# A nanobody against a Bradyrhizobium DUF6894 protein

The starting nanobody lays CDR1 and CDR2 across the strands, a loop and a helix of its target, a DUF6894 domain-containing protein from Bradyrhizobium. CDR3 rests along the helix.

Target sequence: MARFYFDFHDANGILRDDAGEELPSATIARKEALKTVGLAVKDLTYRHAEGRVVIEVRDGDGPVLRVLAVVETTSLKE

Starting nanobody: QVQLQESGGGLVQPGGSLRLSCAASGTTLSYFGVGWYRQAPGKERELVASIILNAYISYAESVEGRFTISRDNVKNTLYLQMNSLKPEDTAMYYCRDDFTGSWGQGTQVTVSS

Predicted starting complex, target first:
């Protein structure tokens, strides 16, 4: 068990996670970060919005991994 | 498994307020994602408000400025404060632990003069 912190980055800036969650491993933290970025993308789709979302996972020793999702649309009609 | 029970629904006049509560039991509400959804008769269920990572809050356009989502981690409870209610807000309201996929049974909100 270790405490992992999940910082959220989007166009509005960085929302630092000061509380964190106790998780069994970095492998589990990675899985939860991936699922969570999916929730952020879901929220973008409900707003019909585009954007870049990053979740940065930290532990007691510093950064562990980063997950990036990008939603963009490009018109191909002249 | 988290079990969710909504309360606080009812009949109100346009312009009125209600506060919905979603009490969680069995386990704690997910740190990673929770939300309120609603379904009006004949319509698809839609997201009303969500909290991601205990801090990132999103609202549907139709409710922004009128509704406020919050959570109390000590009470293991999710709230939806609904102000300036309109007939269009009439629906069954559900809380969801988005991360685990668990749903509550719903509470009816009816806005009618």
């Amino acid at each position: 068990m270790a405490r992992f912190y999940f910082d959220f980055h989007d166009a509005n800036g960085i929302l630092r996670d000061d509380a964190g969650e106790e998780l069994p491993s970095a492998t589990i933290a990675r899985k939860e970060a991936l699922k969570t970025v999916g929730l952020a993308v879901k929220d973008l789709t409900y707003r019909h919005a585009e954007g870049r979302v990053v979740i940065e996972v930290r532990d007691g020793d510093g950064p562990v991994l980063r997950v990036l999702a990008v939603v963009e649309t490009t018109s191909l009609k002249e | 498994q988290v079990q969710l029970q909504e309360s606080g629904g009812g009949l109100v006049q346009p312009g009125g307020s209600l506060r919905l509560s979603c009490a969680a039991s069995g386990t704690t509400l997910s740190y990673f994602g929770v939300g309120w959804y609603r379904q009006a008769p004949g319509k698809e269920r839609e997201l009303v408000a969500s909290i991601i990572l205990n801090a990132y809050i999103s609202y549907a356009e139709s409710v922004e400025g009128r509704f406020t989502i919050s959570r109390d981690n000590v009470k293991n409870t999710l709230y939806l404060q609904m102000n300036s209610l309109k007939p269009e807000d009439t629906a069954m309201y559900y809380c969801r632990d988005d991360f685990t996929g668990s749903w509550g049974q719903g509470t009816q909100v009816t806005v009618s003069s």

Numbering is sequential along each chain, not by an antibody scheme. All structures and outcomes come from computational prediction, with no assay behind them. Each step makes substitutions in the nanobody's parent sequence, the best design so far.

## The CDR1 and CDR2 loops

Is Phe32→Leu + Ile52→Gly predicted to lose affinity, given that Phe32 packs against target Phe6, Glu21 and Glu32, and Ile52 against Leu39 and Ala40?

Yes, a great deal. No reliable pose emerges. Both substitutions remove hydrophobic surface, and either could be responsible.

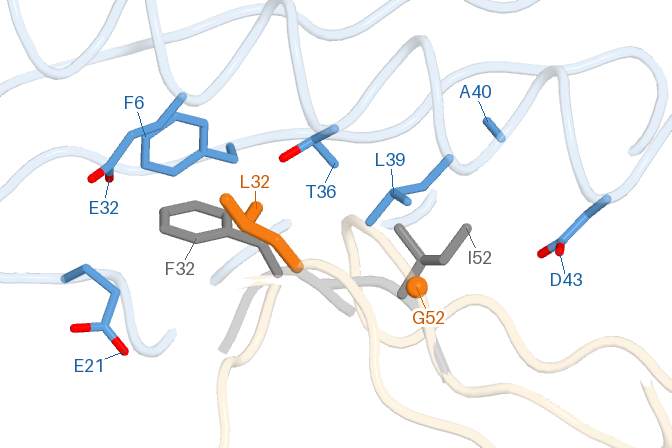
Phe32→Leu + Ile52→Gly on the parent's pose near target Phe6, Glu32 and Leu39, with old side chains gray, new ones orange and target residues blue. These views use one predicted model apiece and draw its polar contacts as dashes; the text follows the consensus of the predictions, so the two can differ.

Tyr31 lies against target Asp17, Gly20 and Glu21, hydrogen-bonding to Asp17 and the Gly20 backbone, while Ala55 touches Leu15. Might Tyr31→Pro + Ala55→Pro be expected to bind more poorly?

Yes, far more poorly, and its placement is uncertain. Proline cannot make tyrosine's side-chain hydrogen bonds and may distort either loop.

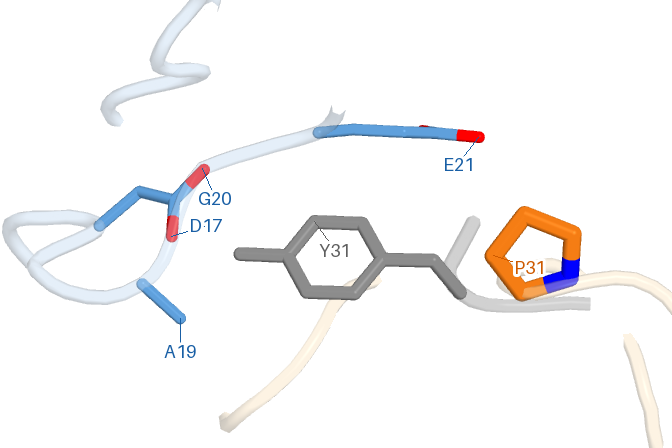
Tyr31→Pro beside target Asp17, Gly20 and Glu21.

Is Ile52→Trp, at the contact with target Leu39 and Ala40, a predicted improvement?

No, it is a large setback, with no convincing complex. The indole probably fits badly against the helix.

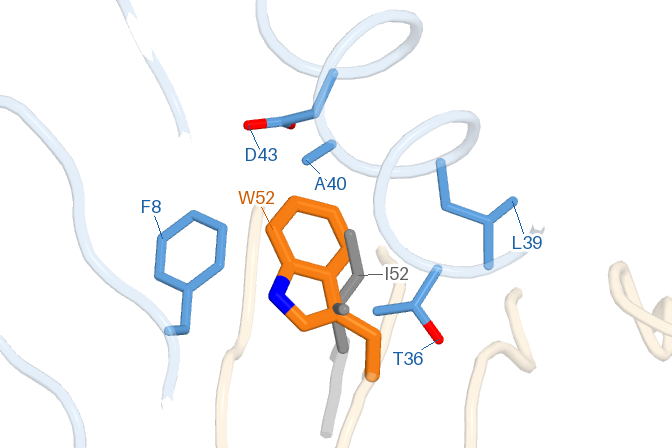
Ile52→Trp near target Phe8, Leu39 and Ala40.

How does Ala55→Met, where alanine touches target Leu15, fare in the prediction?

About equally, so the parent sequence stays. Methionine reaches Arg16 and Asp17 as well as Leu15, but the cost of ordering its flexible chain may offset the added contact.

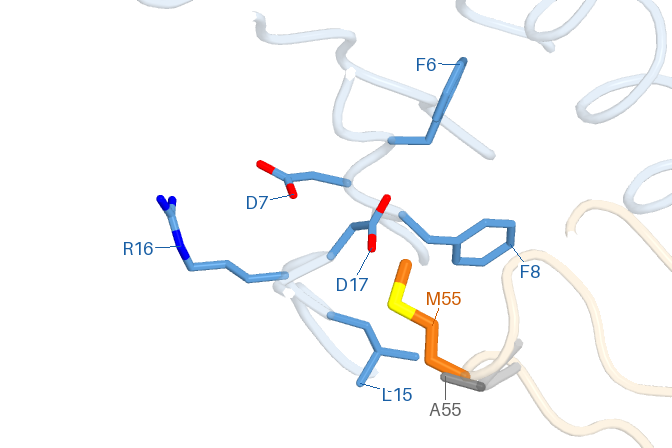
Ala55→Met beside target Leu15, Arg16 and Asp17.

## CDR3 along the helix

Phe99 packs against target Glu32 and Lys35, with a backbone hydrogen bond to Lys35; Thr100 has no lasting contact. Does Phe99→His + Thr100→Arg lose predicted affinity?

No, it gains, and both substitutions carry forward. His99 keeps the Lys35 contacts and hydrogen-bonds to Glu32, so a polar ring may suit this charged patch. Arg100 finds no steady partner, but could help by complementing the acidic target's charge. Their shares cannot be separated.

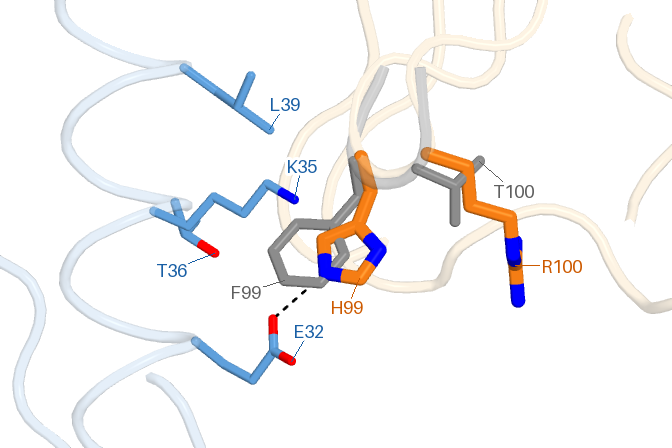
Phe99→His + Thr100→Arg near target Glu32 and Lys35.

## Between helix and strands

Gly33 only grazes target Leu39, while Leu53 nestles against Phe6, Phe8 and Thr36. Should poorer binding be expected from Gly33→Ser + Leu53→Tyr?

Yes, much poorer, with no dependable pose. Tyrosine may crowd the hydrophobic pocket, though this step cannot exclude an effect of serine.

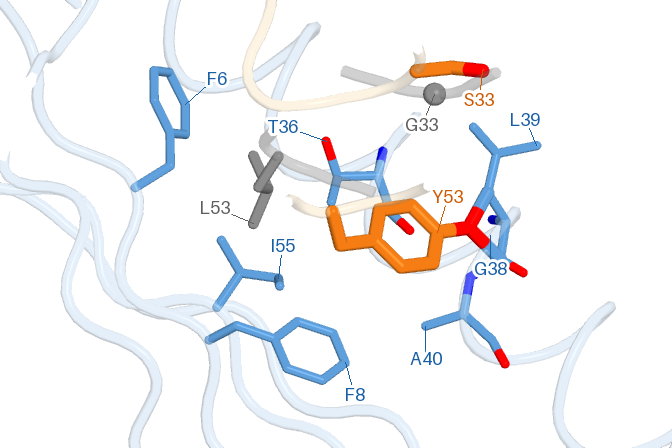
Gly33→Ser + Leu53→Tyr near target Phe6, Phe8, Thr36 and Leu39.

Does Ile52→Val, again facing target Leu39 and Ala40, improve on the parent sequence in the model?

No, it falls far behind and has no settled position. Valine is just one carbon shorter. With tryptophan also disfavored, the site seems to demand a close match in size and shape.

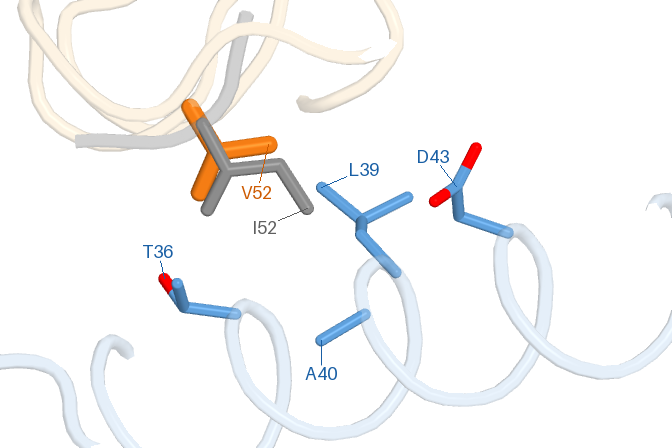
Ile52→Val beside target Leu39 and Ala40.

Tyr31 hydrogen-bonds to target Asp17 and the Gly20 backbone, while Asp98 touches Leu39 and forms a salt bridge with Lys42. How is Tyr31→Ile + Asp98→Glu predicted to fare?

Far worse, without a trustworthy pose. Isoleucine lacks tyrosine's ring and hydroxyl, and the longer glutamate may misplace its charge. Either could explain the loss.

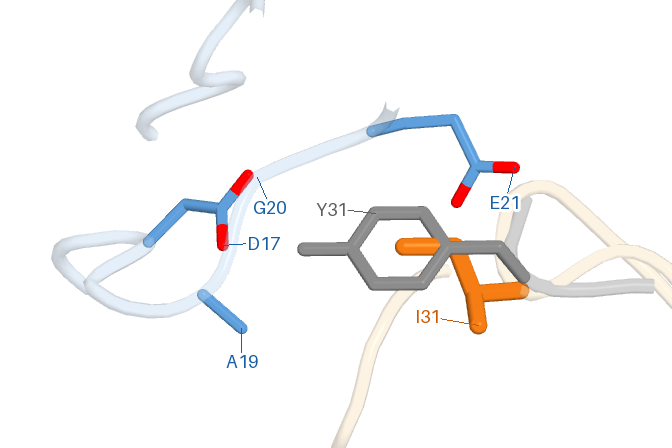
Tyr31→Ile near target Asp17, Gly20 and Glu21.

Does Gly33→Gln + Tyr56→Thr cost predicted affinity, when Gly33 brushes target Leu39 and Tyr56 covers Phe8 and Leu15 and hydrogen-bonds to Asp10?

Yes, heavily, and the binding geometry is unresolved. Threonine is probably too short to replace tyrosine's contacts. Glutamine's own effect is unknown.

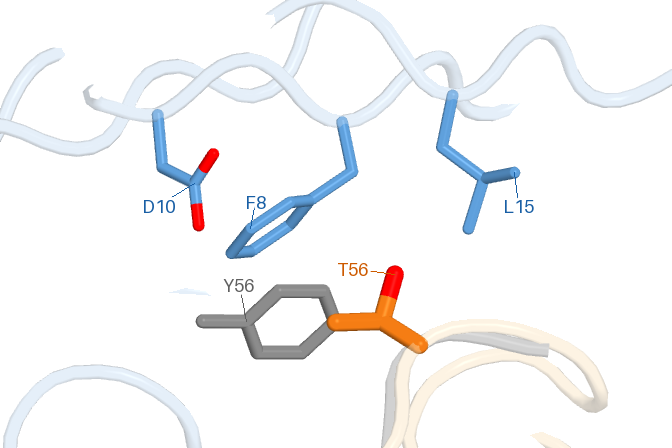
Tyr56→Thr on the parent's pose, near target Phe8, Asp10 and Leu15.

## Acidic side chains and the strand surface

Ser50 hydrogen-bonds to target Asp43. Might Ser50→Asn be expected to bind more poorly?

No, binding should be similar, and serine stays. Asparagine preserves the hydrogen bond, suggesting that either small donor serves. The nanobody's Arg96 also comes near target Lys42, a like charge, with no evident net penalty.

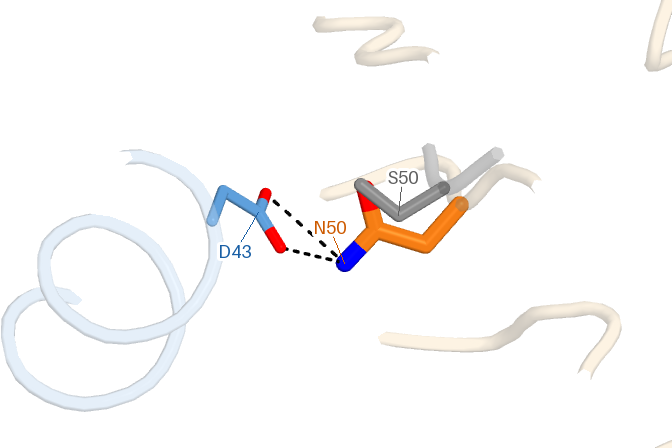
Ser50→Asn beside target Asp43.

Is Leu53→Tyr alone, in the pocket of target Phe6, Phe8 and Thr36, a predicted improvement?

No, it is far worse and cannot be placed with confidence. This substitution is enough for a loss like that seen with Gly33→Ser alongside it. The pocket probably cannot accommodate a large ring with a polar tip.

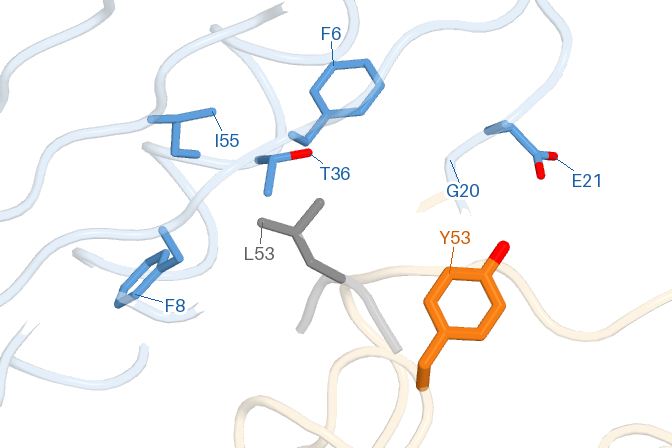
Leu53→Tyr on the parent's pose, near target Phe6, Phe8, Thr36 and Ile55.

What is the forecast for Tyr31→Asn, where tyrosine bonds to target Asp17 and the Gly20 backbone and rests on Gly20 and Glu21?

It fares worse. Asparagine makes a hydrogen bond to Glu21 but loses the old contacts. Polarity alone apparently cannot replace the ring's reach and flat surface.

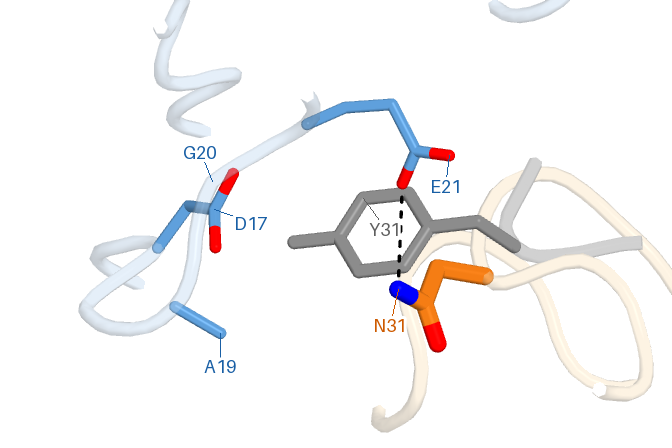
Tyr31→Asn near target Asp17, Gly20 and Glu21.

Ala55 now scarcely meets target Leu15, while Tyr56 contacts Phe8, Leu15 and Asp10. Is Ala55→Gly + Tyr56→Asp predicted to lose affinity?

Yes, sharply, and no clear pose forms. Aspartate removes the ring and may repel Asp10, while glycine could loosen the loop.

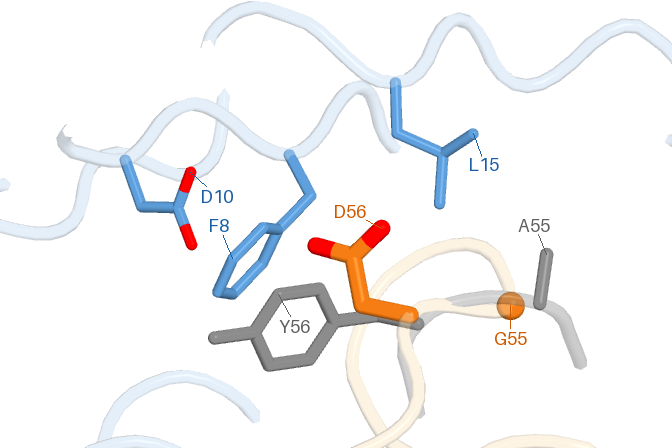
Ala55→Gly + Tyr56→Asp on the parent's pose, near target Phe8, Asp10 and Leu15.

## The helix face and neighboring pocket

Might Gly33→Tyr, where glycine only skims target Leu39, be expected to bind more poorly?

No, it should bind better, and it joins the parent sequence. Tyr33 packs against Leu39 and Asp43 and hydrogen-bonds to Asp43, apparently filling unused space. Nanobody Ile52 trades target Leu39 for Phe8, while nanobody Phe32 and Ser58 lose contact with Glu21 and Asp43, respectively.

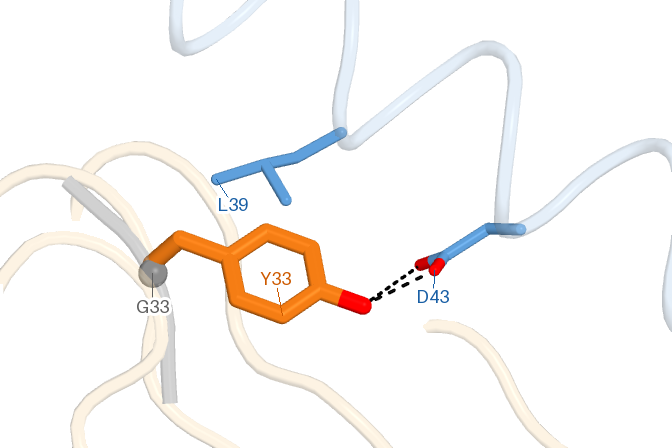
Gly33→Tyr beside target Leu39 and Asp43.

Leu53 contacts target Phe6, Phe8, Thr36 and Ile55, while Ala55 hardly reaches Leu15. Is Leu53→Ile + Ala55→Leu a predicted improvement?

Yes, and both substitutions are kept. Ile53 exchanges Phe8 for Asp17 and retains its other partners. Leu55 spreads over Leu15, Arg16 and Asp17. Methionine reached the same residues without benefit in an earlier parent, so the contacts alone do not explain the gain, and neither substitution can take sole credit.

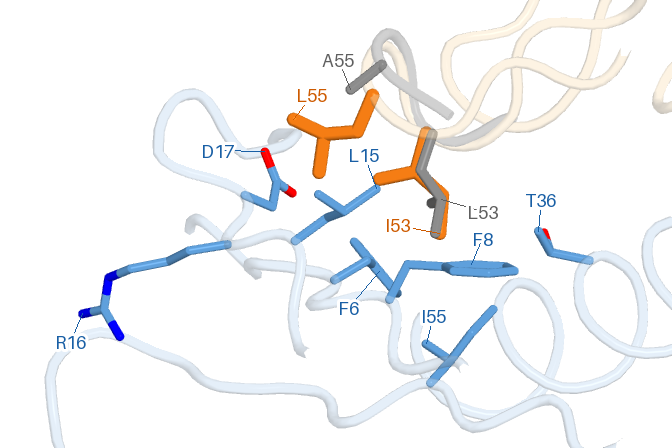
Leu53→Ile + Ala55→Leu near target Phe6, Leu15, Arg16, Asp17 and Thr36.

Tyr33 now lies against target Leu39 and Asp43, hydrogen-bonding to Lys42 and Asp43. How does Tyr33→Gly fare in the model?

Far worse, so tyrosine stays. Glycine makes only a glancing contact with Leu39. Nanobody Ile52 shifts from Phe8 back to Leu39, Ile53 loses target Ile55, and His99 no longer packs against target Glu32. Tyr33 thus seems to support its neighbors' positions too.

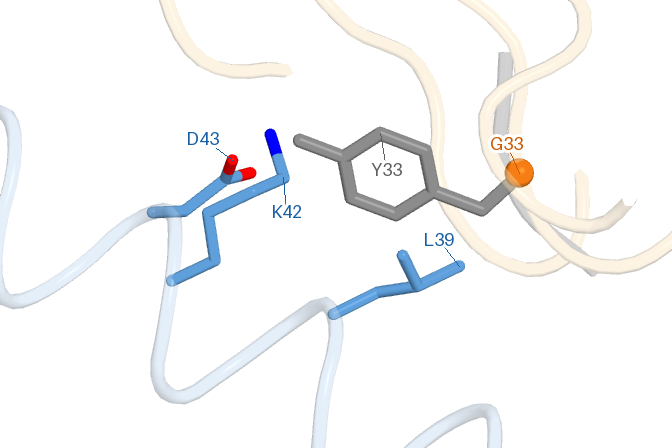
Tyr33→Gly near target Leu39, Lys42 and Asp43.

## What the target wants

The best design carries Gly33→Tyr + Leu53→Ile + Ala55→Leu + Phe99→His + Thr100→Arg. It is predicted to bind far better than the start, with moderate confidence in the modelled interface.

Final nanobody: QVQLQESGGGLVQPGGSLRLSCAASGTTLSYFYVGWYRQAPGKERELVASIIINLYISYAESVEGRFTISRDNVKNTLYLQMNSLKPEDTAMYYCRDDHRGSWGQGTQVTVSS

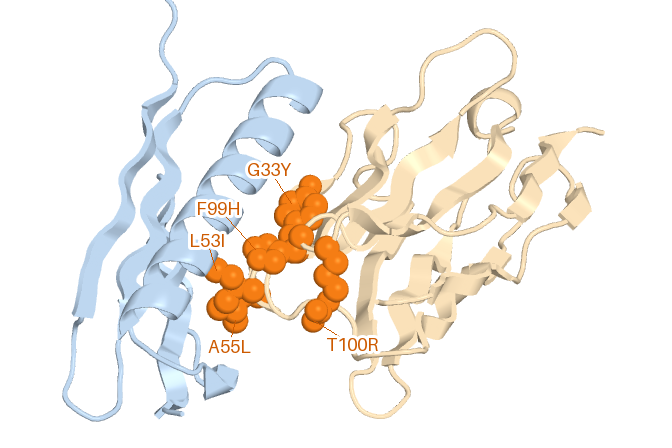
The final complex, with the target pale blue, the nanobody pale orange and side chains that differ from the start as orange spheres.

The predictions favor a hydrophobic center: nanobody Ile52 against target Phe8 and Ala40, and isoleucine or leucine at 53 against Phe6 and Thr36. Phe32 adjoins them, though it was never changed alone.

Around this center they favor tyrosines that combine packing with polar contact: Tyr31 at the target's Asp17 loop, Tyr33 at Leu39, Lys42 and Asp43, and, on evidence from paired substitutions only, Tyr56 near Phe8 and Asp10.

Nanobody position 50 accepts serine or asparagine facing target Asp43, and 55 accepts alanine, methionine or, alongside Ile53, leucine. In CDR3, Asp98 pairs with target Lys42, and His99 meets Glu32 and Lys35, favored together with Arg100.

The predictions argue against resizing Ile52, putting tyrosine at 53, or trading the three contact tyrosines for smaller side chains.